Scientist: The target is a PF12512 family protein from Burkholderiaceae, possibly a single domain of it: MPDISIEQLEAAINIWRNRKPSPEGSDQAPALCAEARALADVYGTMIFKRLVTVDTATFNEVQTAAYAAATPERYA

The starting binder is a nanobody, numbered sequentially rather than by an antibody scheme: QVQLQESGGGLVQPGGSLRLSCAASGRLSITDAASWFRQAPGKEREFVAVAIWFADKTFYADSVQGRFTVSRDDAKNTVYLQMNSLKPEDTAVYYCAILRPISGGGFADYWGQGTQVTVSS

This is the structural model for those sequences.
């Protein structure tokens, strides 16, 4: 099962933030889209447990799909 | 380097509230995690709470869940711990800590000097 680093997870979260950003110029605070939130839950757990890598086999269905889709070359 | 200074501790009655502050002298980034720990006399230091801004995620120890809240003021570069419904068991020295992910793996820890909270009946 492939492990990914916290840096790879951060990059995937930022890909979703760029793909589905909150409206610009709003007085509202930015919100994470559902895909970014799913990956952010993994990121938060990694920080809490001081993990430098995570096994993607431990992802739930939403997390798996969100991470896979953050690599656009896999869906060309 | 980040230097941290806690404040806001003191003596409070059971059921009371206190707000602790943790002022950082160095720049905090969105990927820094801010946490609170506490240590009572004769006990090991225990986790209280952590706020992970990049993830918009907060974790609390079971013993404080629903009573304590972590927050941040980016303009003041300060982290807070709001403590409500305080119990004598919450008596401890409270420490602020920053956990910084390091490029290429690993973490850096930065600790404050602590502030005393005493909840006396």
């Amino acid at each position: 099962m492939p492990d990914i680093s916290i840096e790879q997870l951060e990059a995937a979260i930022n890909i979703w933030r760029n793909r589905k950003p909150s409206p610009e110029g709003s007085d509202q605070a930015p919100a994470l889209c559902a895909e970014a939130r799913a990956l952010a839950d993994v990121y938060g757990t990694m920080i809490f447990k001081r993990l430098v890598t995570v096994d993607t086999a431990t992802f739930n269905e939403v997390q798996t799909a969100a991470y896979a889709a953050a690599t656009p070359e896999r869906y060309a | 380097q980040v230097q941290l200074q806690e404040s806001g501790g003191g003596l409070v009655q059971p059921g009371g509230s206190l707000r602790l502050s943790c002022a950082a002298s160095g720049r905090l980034s969105i990927t820094d995690a801010a946490s609170w720990f506490r240590q009572a006399p004769g006990k090991e230091r225990e986790f209280v709470a952590v706020a992970i801004w990049f993830a918009d995620k907060t974790f609390y120890a079971d013993s404080v869940q629903g009573r304590f809240t972590v927050s941040r003021d980016d303009a003041k570069n300060t982290v807070y711990l709001q403590m409500n419904s305080l119990k004598p068991e919450d008596t401890a020295v409270y420490y602020c800590a920053i956990l910084r992910p390091i490029s290429g793996g690993g973490f850096a820890d930065y600790w404050g000097q602590g502030t005393q909270v005493t909840v006396s009946s």

Where does it sit?

Colleague: Its CDR2 lies against the target's helical I13, Y43, G44, I47 and F48, while CDR3 reaches E7, I47 and the loop from R50 to V52. Binder K57 and D109 form salt bridges with target D41 and R50. All structures and mutation effects here are computed predictions, not measurements.

Scientist: The first step is F54L/F107L. Binder F54 in CDR2 touches target E10, I13, N14 and Y43, and F107 in CDR3 touches R50, L51 and V52.

Colleague: Predicted binding is reduced. L54 meets I13, R17 and Y43, and L107 keeps only R50. Although binder T31 gains a backbone hydrogen bond to Y43, the leucines probably cover too little of what the rings covered.

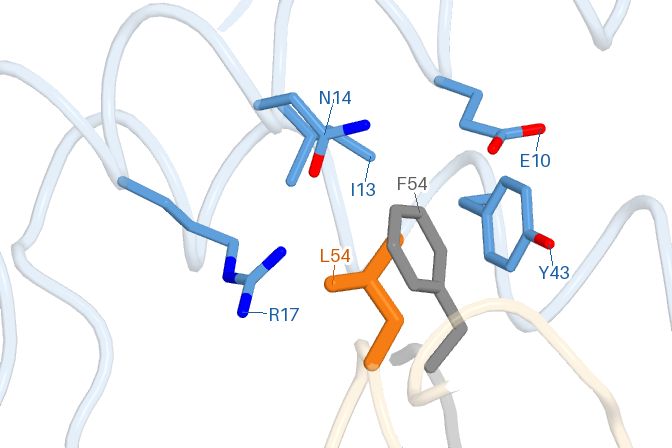
F54L beside target E10, I13, N14, R17 and Y43, with the old side chain gray, the new one orange and target residues blue. Dashes in these pictures mark polar contacts in a single prediction; the text follows the consensus of the predictions, so the two can differ.

Scientist: What about V50M/F54N/D56E, all in CDR2? V50 rests on target F48, F54 has the same neighbors, and D56 grazes R37.

Colleague: The modelled interaction gets weaker, with no reliable placement of the binder. Small, polar asparagine may replace the ring poorly, but any of the three could be responsible. The starting sequence remains the working design.

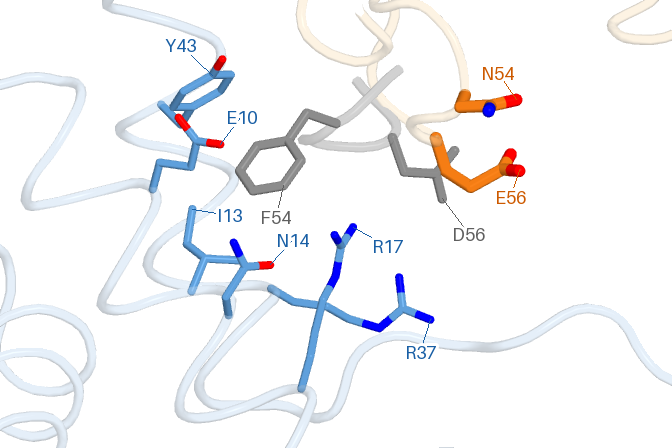
F54N/D56E laid onto the earlier pose, with target E10, I13, N14, R17, R37 and Y43.

Scientist: Next is A55H/F107W. A55 in CDR2 touches target A40, and F107 lies along R50, L51 and V52.

Colleague: That brings a large predicted loss and an uncertain pose. Both side chains grow, so crowding at either spot is plausible.

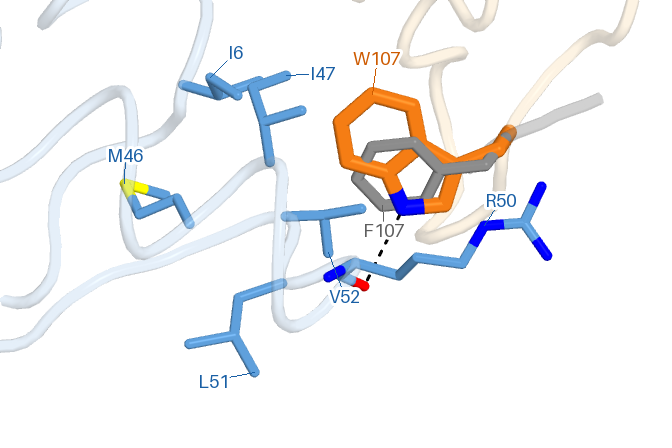
F107W with target I6, M46, I47, R50, L51 and V52.

Scientist: And F54Y alone, at the ring that meets target E10, I13, N14 and Y43?

Colleague: Predicted binding is sharply reduced, and the binder has no clear position. Tyrosine adds only a hydroxyl, which may lack room or a hydrogen-bonding partner there.

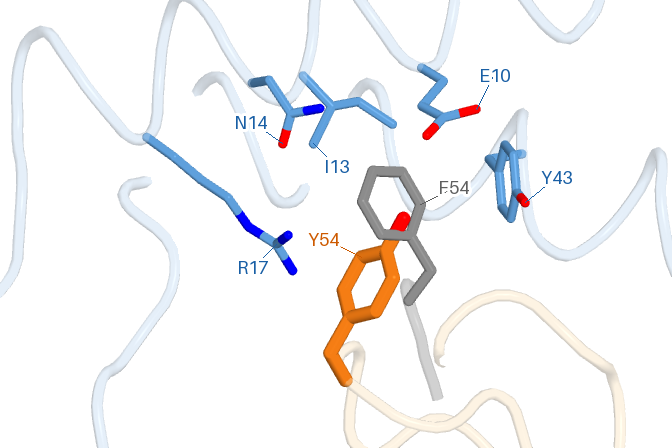
F54Y laid onto the earlier pose, with target E10, I13, N14, R17 and Y43.

Scientist: In CDR3, P101 only brushes target Y43 and I47. What does P101L do?

Colleague: The modelled interaction gets stronger, and P101L enters the working design. Leucine reaches target I6 and I47, probably burying hydrophobic surface that the compact proline leaves open.

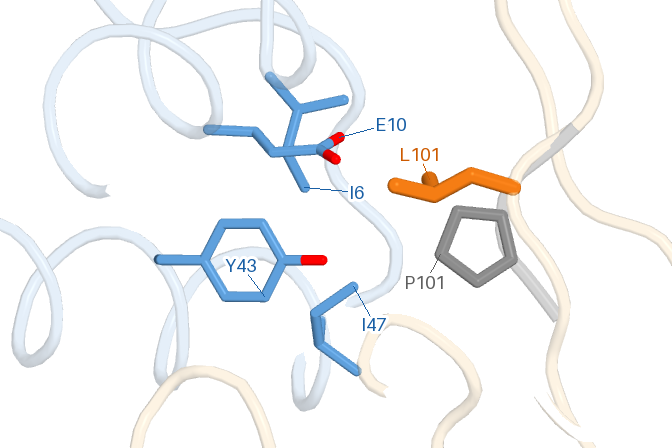
P101L with target I6, E10, Y43 and I47.

Scientist: Then comes D56V/L101Y. D56 now skims target L32, while L101 sits against I6 and I47.

Colleague: The predicted loss is large, with no dependable pose, so leucine stays. Tyrosine may be too bulky or polar between two isoleucines, though D56V could also be the cause.

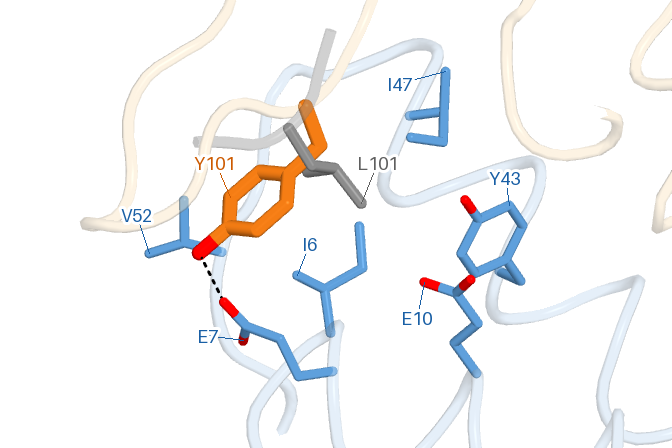
L101Y with target I6, E7, E10, Y43, I47 and V52.

Scientist: How does A33P/K57P fare? A33 in CDR1 hardly reaches target I47, and K57 in CDR2 makes the salt bridge to D41.

Colleague: The modelled interaction gets much weaker, and the placement is unresolved. Proline cannot form that salt bridge, and at either position it restricts the backbone and removes an amide hydrogen, which may distort the loops.

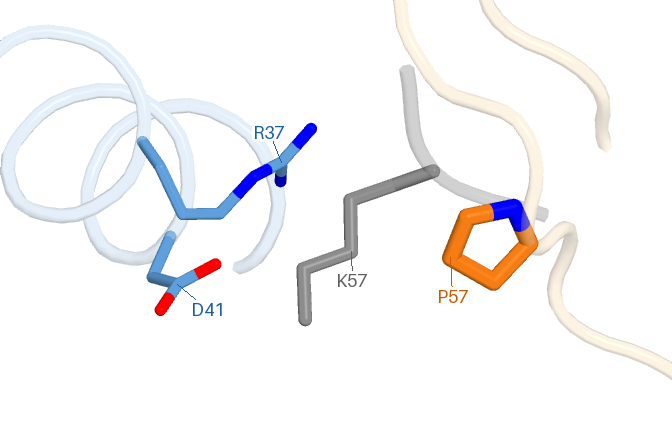
K57P laid onto the earlier pose, with target R37 and D41.

Scientist: What of D56N/L99F? D56 lightly touches target L32, and L99 in CDR3 leans on R50.

Colleague: Predicted binding is greatly reduced, without a trustworthy pose. The ring might not fit beside R50, or the charge of D56 might matter. This pair cannot separate those explanations.

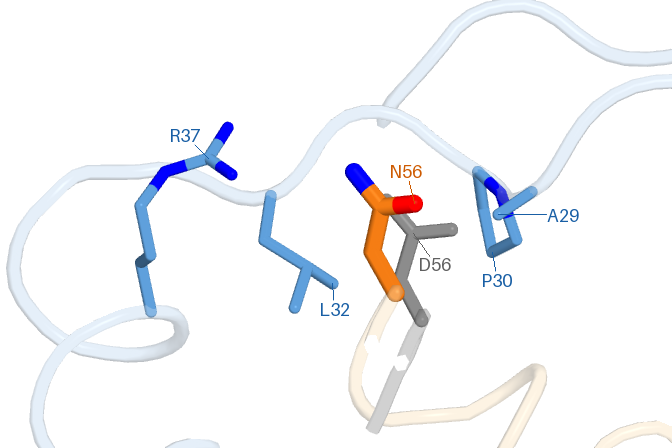
D56N with target A29, P30, L32 and R37.

Scientist: T31 in CDR1 makes only glancing contact with target E10 and Y43. What happens with T31F?

Colleague: It gives a large predicted loss and no settled pose. Binder F54 already occupies that patch, so the two rings may compete for space.

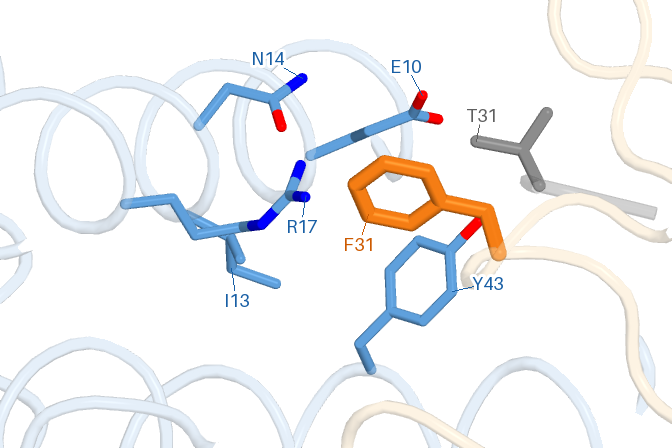
T31F with target E10, I13, N14, R17 and Y43.

Scientist: And F54I, where the ring lies over target E10, I13, N14 and Y43?

Colleague: The modelled interaction gets far weaker, and the binder's position is doubtful. Isoleucine is hydrophobic but smaller, and with only threonine at binder position 31, the patch probably goes underfilled.

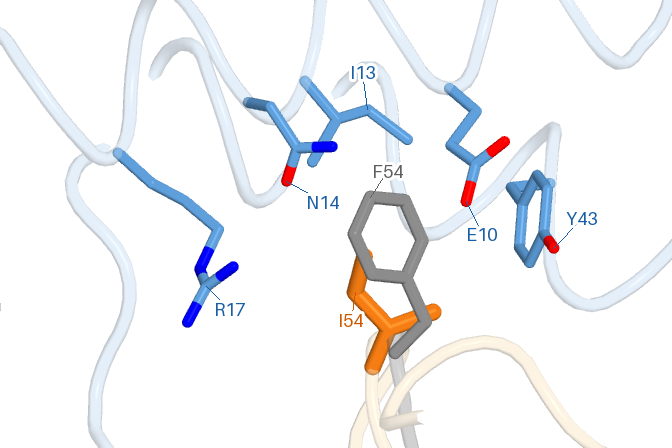
F54I with target E10, I13, N14, R17 and Y43.

Scientist: The next step is I52V/W53H in CDR2. I52 touches target Y43, G44 and I47, while W53 has no consistent partner on the target.

Colleague: Predicted binding is improved, and both join the working design. V52 keeps the same neighbors and H53 has no steady contact either, so the contacts don't explain the gain, and neither mutation can take the credit.

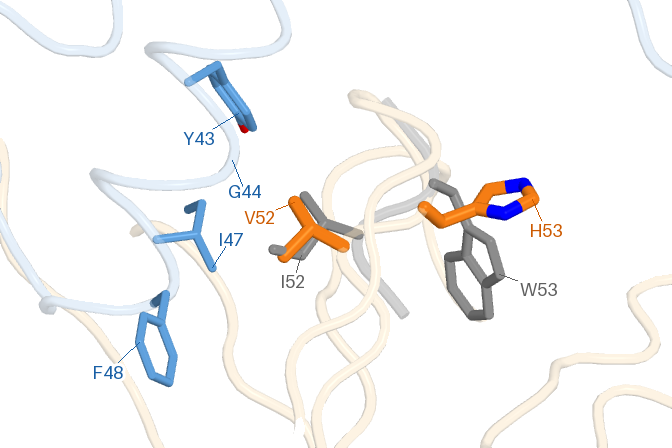
I52V/W53H with target Y43, G44, I47 and F48.

Scientist: Now T31F/A33M/F54I. T31 grazes target E10 and Y43, A33 grazes I47, and F54 covers E10, I13, N14 and Y43.

Colleague: This is a predicted gain, and all three are carried forward. F31 takes over the patch F54 held, I54 meets I13, A40 and Y43, and M33 lies against I47 and F48. Binder I30 picks up target R17 and P30, and V50 gains F48. Meanwhile, binder F47 loses F48, and binder V52 loses Y43 and I47.

T31F and F54I each gave a large predicted loss alone. Together they seem to hand the patch from one loop to another, although A33M and the earlier CDR2 mutations may contribute.

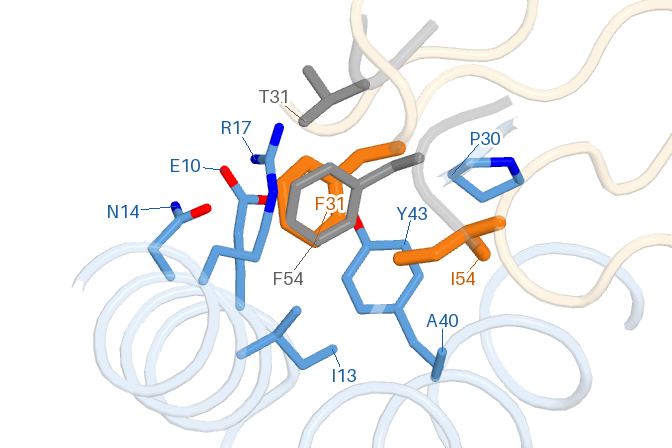
F54I and T31F with target E10, I13, N14, R17, P30, A40 and Y43.

Scientist: What about I30L/I54L/G104S? I30 in CDR1 touches target R17 and P30, I54 touches I13, A40 and Y43, and G104 in CDR3 makes a backbone hydrogen bond to E7.

Colleague: The modelled interaction gets weaker, so none is kept. L30 loses P30 and only skims R17, and S104 loses the bond to E7. Those losses apparently outweigh L54's added contact with L32 and a new backbone hydrogen bond from F31 to Y43.

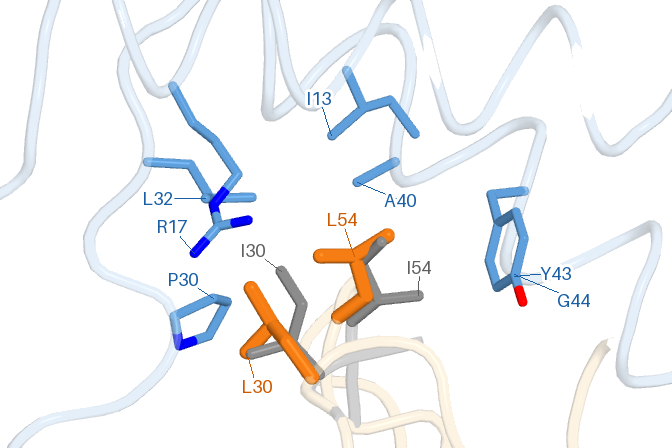
I54L and I30L with target I13, R17, P30, L32, A40, Y43 and G44.

Scientist: M33 lies against target I47 and F48. What does reverting it with M33A do?

Colleague: Predicted binding is greatly reduced. Alanine scarcely reaches I47, and the pose shifts: binder V52 regains Y43, but I30 loses R17 and I54 loses A40. This isolates methionine's contribution in the working design, where its long hydrophobic side chain seems to hold the neighboring contacts in place.

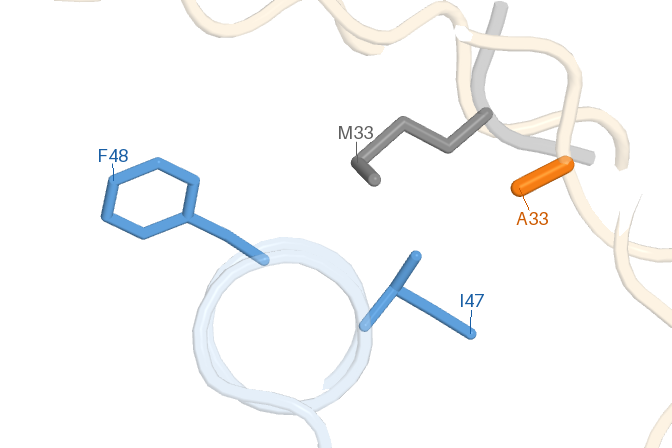
M33A with target I47 and F48.

Scientist: And the reversion I54F? The isoleucine touches target I13, A40 and Y43.

Colleague: The predicted loss is large, with no credible pose. Phenylalanine is again at both 31 and 54, as with T31F alone, which supports the idea that the patch has room for one ring.

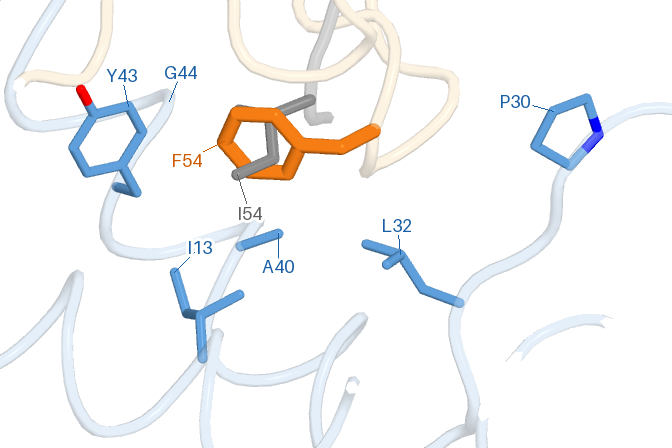
I54F with target I13, P30, L32, A40, Y43 and G44.

Scientist: L99 now rests against target I47 and R50. How does L99Q compare?

Colleague: Predicted binding is essentially unchanged, and the working design keeps leucine. Glutamine still lies against R50 and hydrogen-bonds to it and to the I47 backbone. Binder V52 regains I47, while G104 loses its bond to E7. The gains and losses seem to balance.

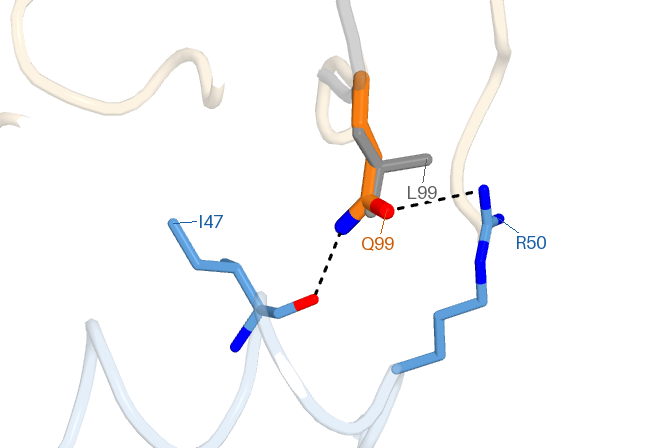
L99Q with target I47 and R50.

Scientist: What about I30G, at the isoleucine touching target R17 and P30?

Colleague: The modelled interaction gets much weaker, with no reliable placement. Glycine removes the side chain that made those contacts and may also loosen CDR1 right beside F31.

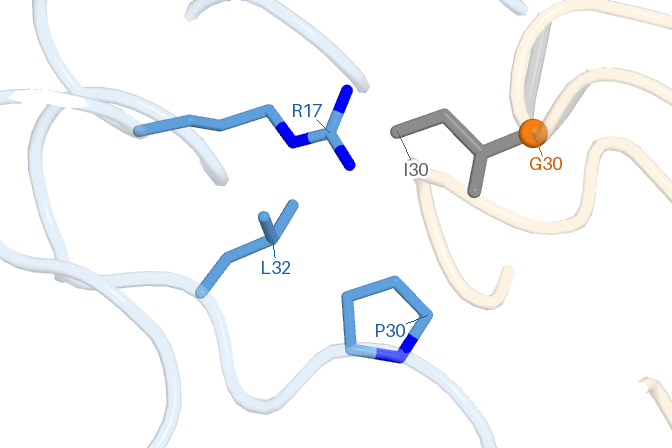
I30G with target R17, P30 and L32.

Scientist: Which design comes out best overall?

Colleague: The one carrying T31F/A33M/I52V/W53H/F54I/P101L. Its predicted binding is greatly improved over the start, and its interface is modelled with confidence: QVQLQESGGGLVQPGGSLRLSCAASGRLSIFDMASWFRQAPGKEREFVAVAVHIADKTFYADSVQGRFTVSRDDAKNTVYLQMNSLKPEDTAVYYCAILRLISGGGFADYWGQGTQVTVSS

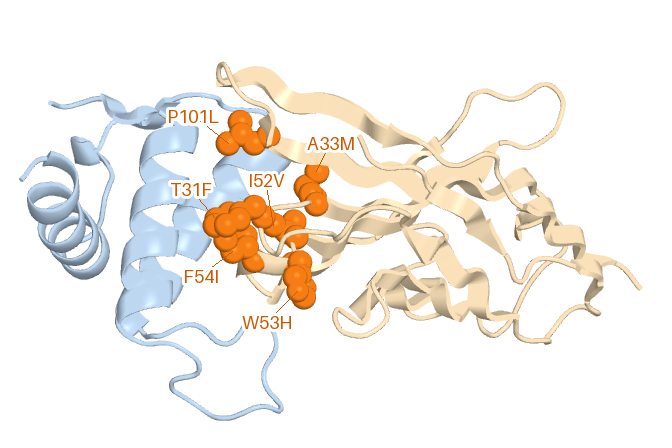
The final complex, with the target pale blue, the binder pale orange and the side chains that differ from the start as orange spheres.

Scientist: So what does this target want from a binder?

Colleague: The predictions favor broad hydrophobic coverage of its helices. One phenylalanine should cover target E10, I13, N14 and Y43, best supplied here from binder position 31, with a smaller isoleucine at 54 against I13, A40 and Y43. They also favor a long methionine at 33 for target I47 and F48, isoleucine at 30 for R17 and P30, and leucine at 101 near I6.

In the best design, binder V50 and F59 also cover target F48, V52 sits over G44, H53 meets A29 and P30, and F107 spans I6, I47 and the loop from R50 to V52. Polar contacts come from the G104 and G105 backbone to target E7 and from D109 to R50. Binder position 99 accepts leucine or glutamine.

The predictions argue against rings at both 31 and 54, or at neither, against tyrosine replacing the original F54, and against stripping the side chains at 30 or 33. Prolines at 33 and 57, tyrosine at 101, phenylalanine at 99 and replacements for F107 are suspect too, though they appear only alongside other mutations.